# A nanobody against a MerR family transcriptional regulator

The target was a MerR family transcriptional regulator from Actinomycetes, possibly a single domain of it.

Target sequence: MLSIGEFARLAGVSVRMLRHYDRLGLLRPERVDLHSGYRRYAAAQLERANQLVALKDLGFTLEQVGVLLDDGVDAAARD

Starting nanobody, numbered sequentially along the chain: QVQLVESGGGSVQAGGSLRLSCAASGSTSGIVVYGWFRQAPGKEREGVAALLTSTGLTYYADSVKGRFTVSLDNAKNTVYLQMNSLKPEDTALYYCAAASRRPVRGGGYTSRGYWGQGTQVTVSA

Modelled complex:
Amino acid sequence: MLSIGEFARLAGVSVRMLRHYDRLGLLRPERVDLHSGYRRYAAAQLERANQLVALKDLGFTLEQVGVLLDDGVDAAARD
Amino acid sequence: QVQLVESGGGSVQAGGSLRLSCAASGSTSGIVVYGWFRQAPGKEREGVAALLTSTGLTYYADSVKGRFTVSLDNAKNTVYLQMNSLKPEDTALYYCAAASRRPVRGGGYTSRGYWGQGTQVTVSA
Repeated sequence: MLSIGEFARLAGVSVRMLRHYDRLGLLRPERVDLHSGYRRYAAAQLERANQLVALKDLGFTLEQVGVLLDDGVDAAARD
Repeated sequence: QVQLVESGGGSVQAGGSLRLSCAASGSTSGIVVYGWFRQAPGKEREGVAALLTSTGLTYYADSVKGRFTVSLDNAKNTVYLQMNSLKPEDTALYYCAAASRRPVRGGGYTSRGYWGQGTQVTVSA
């Protein structure tokens, strides 16, 4: 498990952007510690971060990115 | 380091079909997403379709959903946009685009976007 700072560095995004993606539901931490509230990210989430950044860098809006990345997540979220 | 070459544009009557091709060459293994964008005269460029290379998941703008299909032939490194039931409002310059993500020294990733020259699609009433 990675801290938000470690994950931000590896994904090539700022911590501020990671908090923004969490709030929008685009990329949520794998775990939030119950006592501290500290966000923890899995290394496997780097793939979704790479996809998110790549789509945004081409000029897709975050709403469009959410539609694409949430297509499979919407199904999982219903479960 | 990635070159994108579009083809397949042209003129058709409303209701017709066209298939655009985008051949990618060079360092293509790092490409995370392919996209199709379009820009009509007097309008902002808009994203029309996207395809994630790792999963094959696709996105379509509402204006083209059900009519356009994006696909990837990995063996040829070629992305297609099948455009059916074309309307005059689909008239635009269509661009193929790709984004790559590459590791950098010291950890992390850098992104690069690549764009084709564009191919004109004209749909007459």

All structures and binding outcomes here were computed predictions, not measurements.

## CDR3 and its surroundings

The first candidate put threonine in place of Arg102 and alanine in place of Gly108, both in the binder's CDR3. Arg102 had no lasting hold on the target, while Gly108 grazed target Arg9 and Leu10. The pair was predicted to favor binding, and this became the parent, the design to mutate and compare against. Contacts were essentially unchanged, so they neither explained the gain nor singled out a mutation.

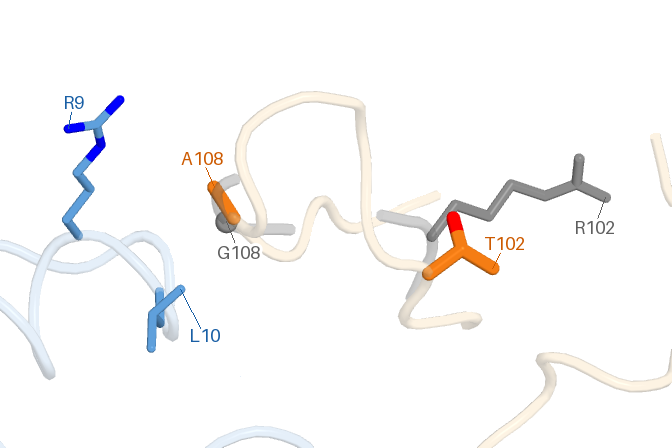
Alanine for Gly108 and threonine for Arg102, with target Arg9 and Leu10; close-ups show old side chains in gray, new ones in orange and target residues in blue. In every panel, a dashed line is a polar contact in that particular model; some don't hold up in repeat predictions, and the text doesn't count them.

Next came lysine in place of Ala50 (CDR2) and serine in place of Tyr109 (CDR3). Ala50 rested on target Phe60; Tyr109 lay against target Asn50 and made a backbone-to-backbone hydrogen bond with Leu10. With both introduced, binding was predicted to weaken greatly. No reliable complex emerged. Burying a charge against Phe60 or removing the tyrosine ring could each have been costly.

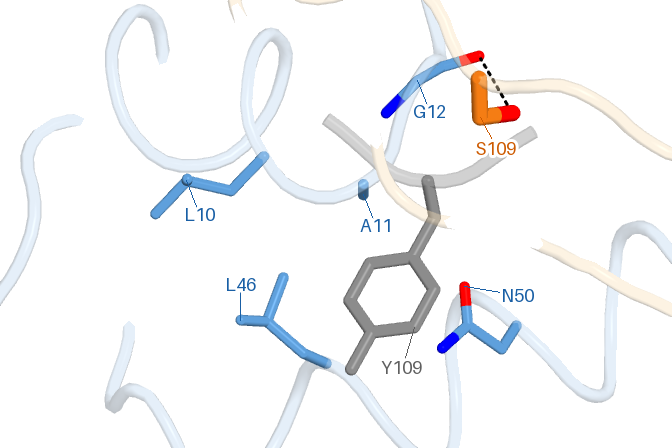
Serine for Tyr109, with target Leu10, Ala11, Gly12, Leu46 and Asn50.

Alanine in place of Arg101 shortened a CDR3 residue that hydrogen-bonded to target Asn50 and the Ala11 backbone and leaned on Asn50 and Val53. This was expected to weaken the complex. Alanine kept only the Asn50 packing, and binder Val32 lost target Gln51 and Ala54. Arginine's long stem and hydrogen-bonding tip probably tied two stretches of the target to the loop.

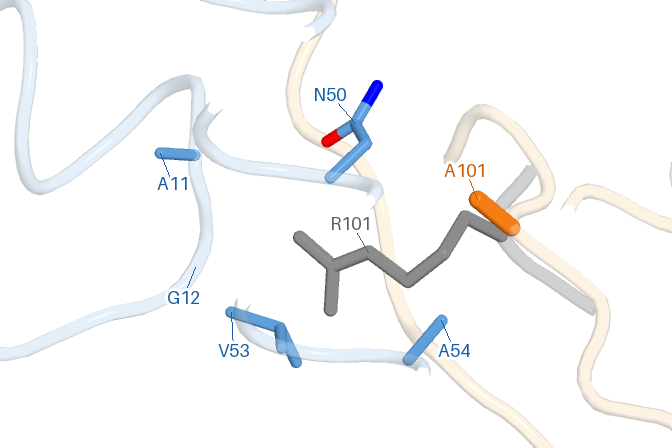
Alanine for Arg101, with target Ala11, Gly12, Asn50, Val53 and Ala54.

Threonine in place of Val104 altered a CDR3 residue with no consistent target contact. The predicted outcome was a gain in binding, and this candidate became the parent. Thr104 also stayed clear, but binder Ala108 now settled against target Leu10. A polar side chain of similar shape may have helped position the loop indirectly.

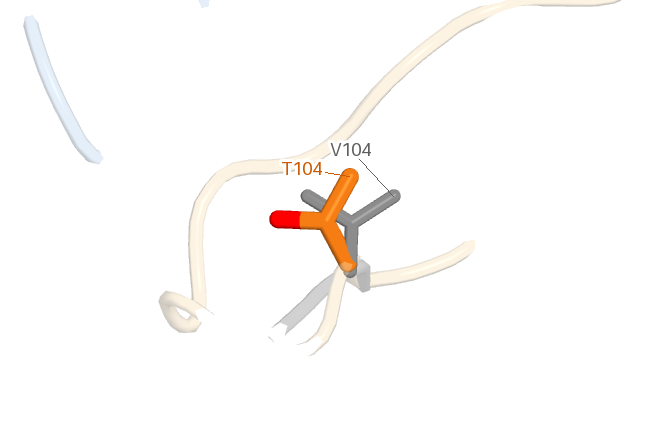
Threonine for Val104, with no target residue near enough to draw.

Glutamate in place of Arg105 reversed the charge of the neighboring residue, also away from the target. Scoring suggested roughly unchanged binding, so the parent stayed. Glu105 remained out of contact, although binder Leu57 picked up target Asp71. Charge here seemed to matter little.

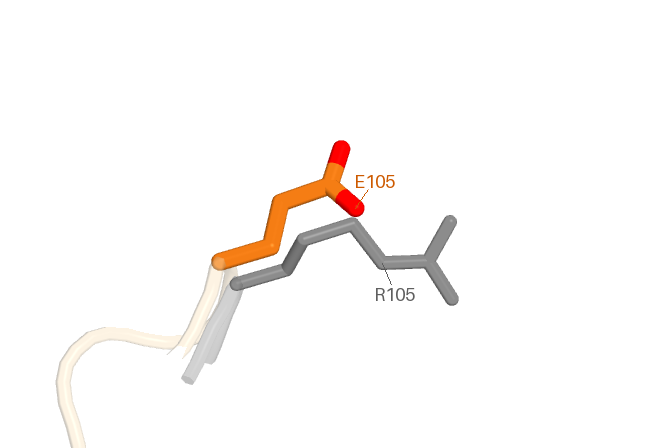
Glutamate for Arg105, with no target residue near enough to draw.

Tryptophan in place of Gly107 enlarged a CDR3 residue that brushed target Leu10. The predicted effect on binding was strongly negative. The ring only skimmed target Arg9 and Leu10, while binder Gly106 lost its backbone hydrogen bond to Arg9, Ala108 left Leu10, and framework Trp115 left target Leu58. The loop may have needed glycine's small size or backbone freedom.

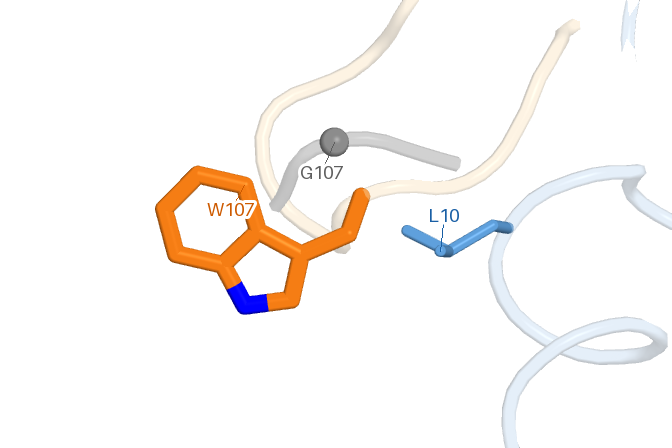
Tryptophan for Gly107, with target Leu10.

Another CDR3 candidate combined isoleucine in place of Ala98, at the fringe of target Leu58, with tyrosine in place of Gly106, whose backbone bonded to target Arg9. Together they were predicted to disfavor binding strongly. Ile98 gained nothing, and Tyr106 lost the hydrogen bond. Bulk at either site could have distorted the loop.

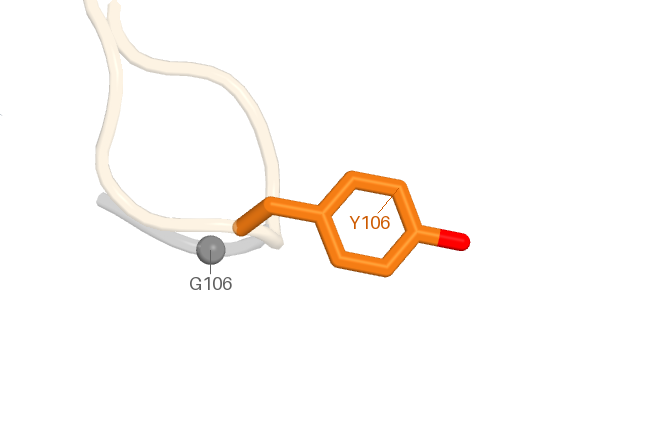
Tyrosine for Gly106, with no target residue near enough to draw.

Proline in place of Ser54 (CDR2) came with arginine in place of Tyr109. Ser54 hydrogen-bonded to target Glu47 and Gln51, and Tyr109 held target Leu10 and Asn50. With these introduced, modelled binding weakened sharply. Arg109 kept tyrosine's contacts and added a hydrogen bond to Asn50, but Pro54 lost both partners and binder Ala108 slipped off Leu10. Losing serine's hydroxyl was a plausible cause, though it was not isolated.

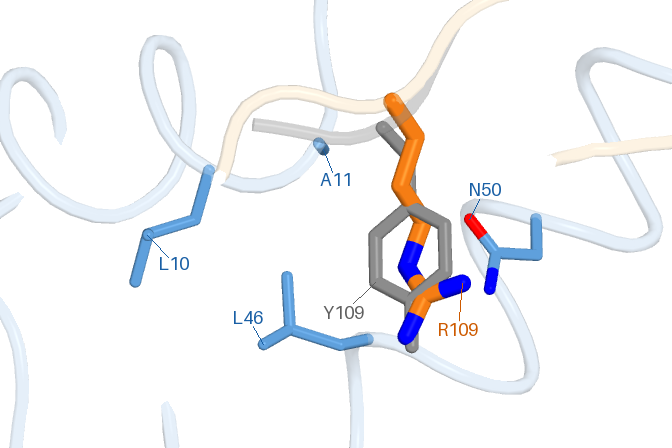
Arginine for Tyr109, with target Leu10, Ala11, Leu46 and Asn50.

## CDR2 and the neighboring loops

Glycine in place of Ala50 and aspartate in place of Tyr59 changed two CDR2 residues that met target Phe60. Tyr59 also covered target Gln64, Val67 and Leu68, hydrogen-bonding to Gln64. The pair was expected to weaken the complex substantially. Gly50 hardly reached Phe60, Asp59 retained only Val67 and Leu68, and binder Leu52 lost Leu68. A new bond from the binder's Gly47 backbone to Gln64 apparently could not make up for uncovering this hydrophobic patch.

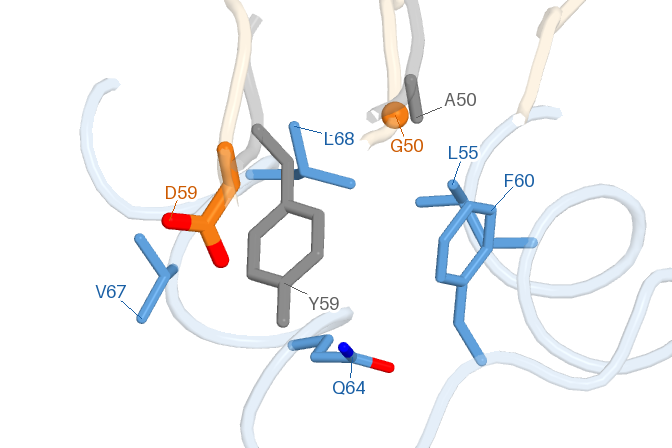
Aspartate for Tyr59 and glycine for Ala50, with target Leu55, Phe60, Gln64, Val67 and Leu68.

Leucine in place of Gly35 (CDR1), which just reached target Leu58, was paired with arginine in place of Ser54, the partner of target Glu47 and Gln51. The predicted outcome was a large loss of binding. The complex could not be placed with confidence, so crowding at either formerly small residue was only a guess.

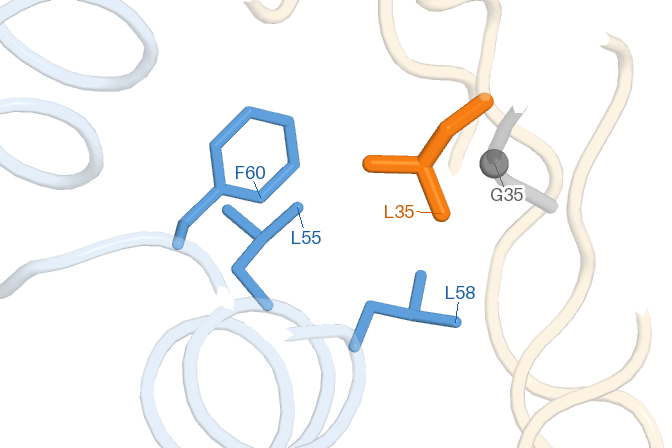
Leucine for Gly35, with target Leu55, Leu58 and Phe60.

Glycine in place of Leu57 (CDR2) accompanied leucine in place of Ala108. Leu57 skirted target Leu68 and Asp71, while Ala108 sat against target Leu10. Scoring suggested much poorer binding. Gly57 stayed peripheral, and Leu108 met target Arg9 instead of Leu10. Binder Leu52 gained target Leu69, but Tyr109 lost its backbone bond and Val33 lost target Leu58. Leucine may have been too large for alanine's niche.

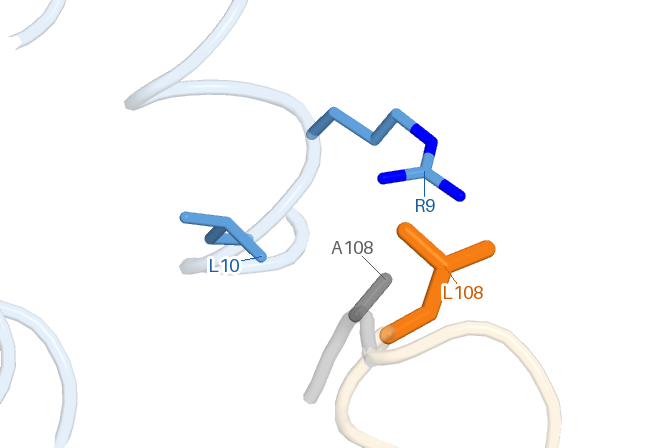
Leucine for Ala108, with target Arg9 and Leu10.

Tyrosine in place of Val32 (CDR1) was tried with isoleucine in place of Tyr59. Val32 touched target Gln51 and Ala54; Tyr59 spanned the patch from target Phe60 to Leu68. The computed effect on binding was markedly negative. Tyr32 met target Asn50 instead, and Ile59 kept most of the patch but lost Val67 and the Gln64 hydrogen bond. Isoleucine lacks tyrosine's reach and hydroxyl, though the bulkier Tyr32 could also have contributed.

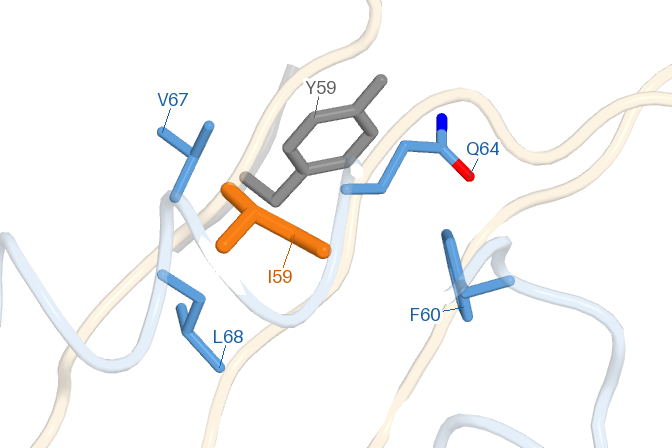
Isoleucine for Tyr59, with target Phe60, Gln64, Val67 and Leu68.

## Contacts around target Leu10 and Phe60

One candidate carried tyrosine in place of Ala98, beside target Leu58, and phenylalanine in place of Tyr109, which held target Leu10 and Asn50. These were predicted to disfavor binding heavily. Tyr98 remained marginal. Phe109 leaned on Leu10 without the backbone bond or the Asn50 contact, and binder Gly106 and Ala108 lost their holds. Either the missing hydroxyl or bulk at 98 might have displaced CDR3.

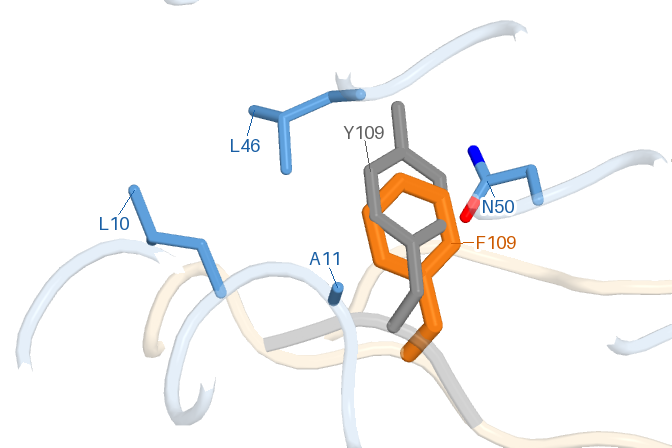
Phenylalanine for Tyr109, with target Leu10, Ala11, Leu46 and Asn50.

Isoleucine in place of Gly107 revisited the glycine that brushed target Leu10. With it introduced, binding was predicted to fall steeply. Ile107 added no contact, and binder Gly106, Ala108 and Val33 lost target Arg9, Leu10 and Leu58, respectively. The resemblance to tryptophan suggested that this part of the loop could not accommodate bulk.

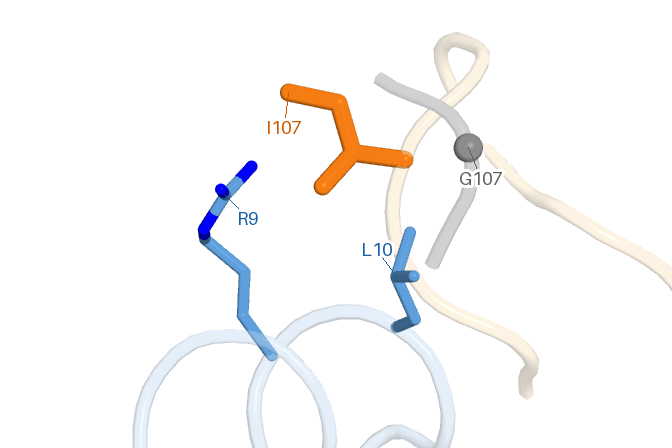
Isoleucine for Gly107, with target Arg9 and Leu10.

Valine in place of Leu57, on the edge of target Leu68 and Asp71, was combined with lysine in place of Tyr109, the partner of target Leu10 and Asn50. The complex was expected to be much weaker. Yet Lys109 preserved tyrosine's contacts and Val57 still grazed Leu68, so the contacts offered little explanation.

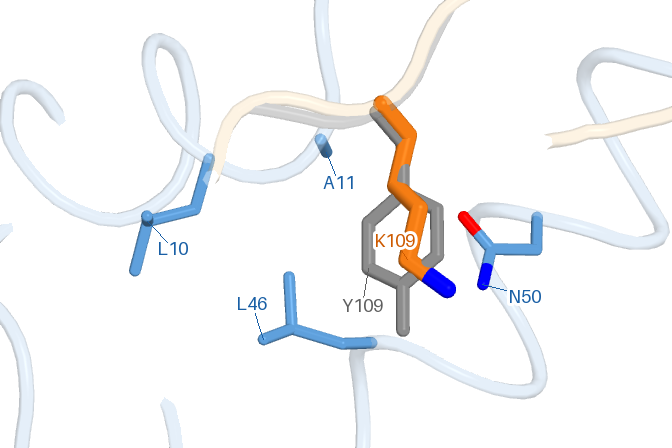
Lysine for Tyr109, with target Leu10, Ala11, Leu46 and Asn50.

Valine in place of Ala50 and aspartate in place of Ala108 changed the alanines resting on target Phe60 and Leu10, respectively. The predicted outcome was a severe loss of binding. The binder moved on the target: Val50 kept Phe60, but Asp108 disengaged. Binder Tyr109 gained target Ala11 and Gly12, while Tyr59 lost Phe60 and its Gln64 bond, and Leu52 lost Leu68. Extra bulk at 50 or a charge beside Leu10 could have driven the move.

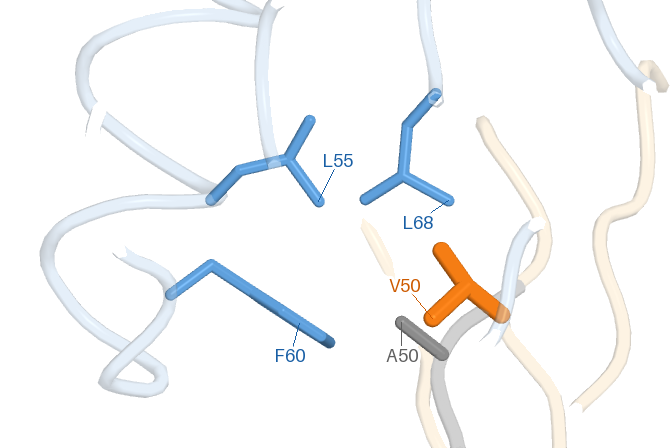
Valine for Ala50, with target Leu55, Phe60 and Leu68.

## CDR1 and the base of CDR3

Alanine in place of Val33 (CDR1) and glycine in place of Ala99 (CDR3) trimmed two residues lying against target Ala54 and Leu58, with Val33 also on Leu55. Scoring suggested better binding, and this became the parent. Ala33 kept only Leu55, Gly99 made glancing contact, and binder Val32 loosened from Gln51 and Ala54, while Arg101 gained Ala54. Smaller side chains may have let the target helix seat more comfortably, though neither was tested alone.

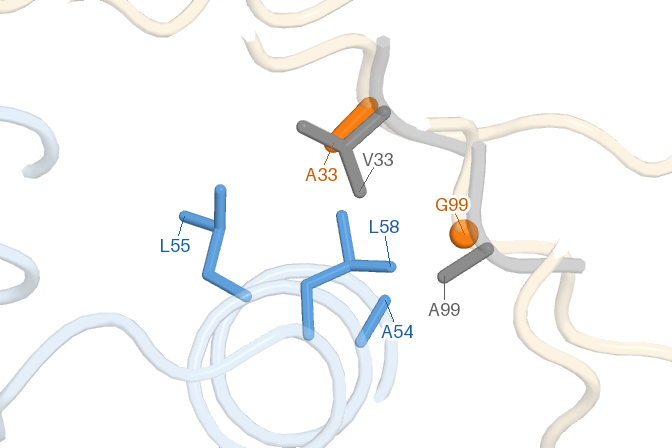
Alanine for Val33 and glycine for Ala99, with target Ala54, Leu55 and Leu58.

Lysine in place of Ala97 was paired with glutamine in place of Arg101, both in CDR3. Ala97 nestled against target Leu58, and Arg101 bridged target Ala11, Asn50, Val53 and Ala54. The predicted effect on binding was strongly negative. No trustworthy arrangement was found. A charge against Leu58 and a shorter reach at 101 were both plausible liabilities.

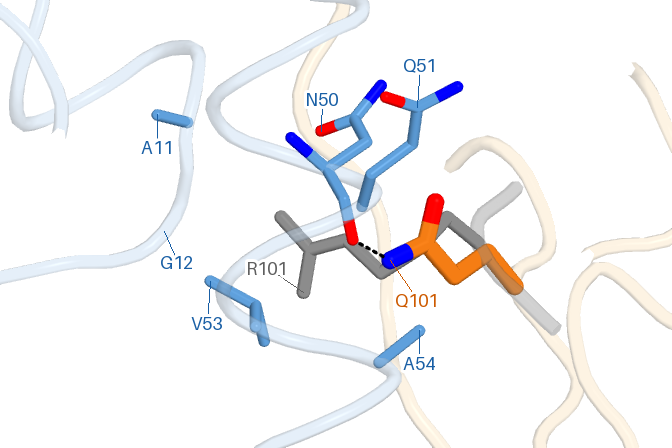
Glutamine for Arg101, with target Ala11, Gly12, Asn50, Gln51, Val53 and Ala54.

Histidine in place of Val32 came with serine in place of Ala108. Val32 now only skimmed target Asn50, Gln51 and Ala54, while Ala108 rested on target Leu10. The pair was predicted to disfavor binding greatly. The binder repositioned, with His32 meeting target Val53, Ala54 and Asp57 and hydrogen-bonding to Asp57. Binder Ala33 traded Leu55 for Ala54 and Leu58, and Tyr59 gained Leu69, but Ser108 let go, Leu52 lost Leu68 and Ser54 lost its Gln51 bond. The new contacts apparently did not repay those losses.

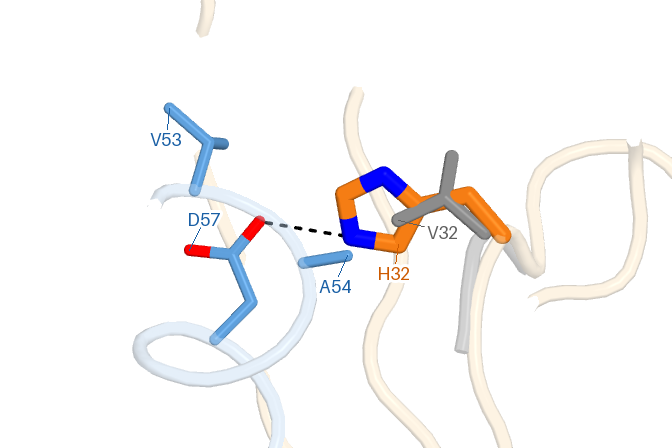
Histidine for Val32, with the old binder laid onto the new pose and target Val53, Ala54 and Asp57.

## The whole interface

The best design carried alanine at 33 and 108, glycine at 99, and threonine at 102 and 104. Its predicted binding was far better than the starting nanobody's, and its interface was modelled with confidence.

Final sequence: QVQLVESGGGSVQAGGSLRLSCAASGSTSGIVAYGWFRQAPGKEREGVAALLTSTGLTYYADSVKGRFTVSLDNAKNTVYLQMNSLKPEDTALYYCAAGSRTPTRGGAYTSRGYWGQGTQVTVSA

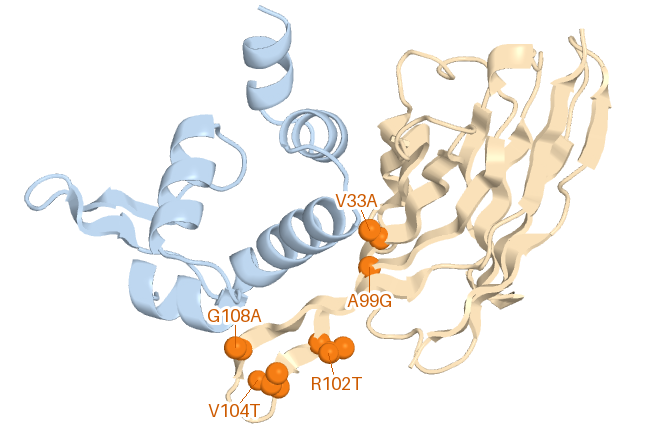
The final complex, with the target pale blue, the binder pale orange and side chains that differ from the start as orange spheres.

The predictions favored covering the target's hydrophobic surface with closely fitted, uncharged side chains. Binder Phe37, Ala97 and Trp115 met target Leu58, Phe37 and Ala50 met Phe60, and Leu52 met Leu68. Tyr59 supplied both a broad ring over the Phe60 to Leu68 patch and a hydrogen bond to Gln64.

At the polar edge, they favored a long arginine at binder 101, reaching target Ala11 and Asn50. Small hydroxyl side chains served at 54 and 111, bonding to target Gln51 and Asp57. Tyr109 held target Leu10 and Asn50, and every candidate replacing it was predicted to bind far worse, though each carried a second mutation.

Elsewhere they favored small residues: alanine at 33 with glycine at 99, glycine at 107, and alanine at 108 against target Leu10. The clearest things to avoid were bulk at 107 and truncating Arg101. Paired mutations also cautioned against charges facing target Leu10, Leu58 or Phe60, and against enlarging binder positions 32, 35, 98 or 106.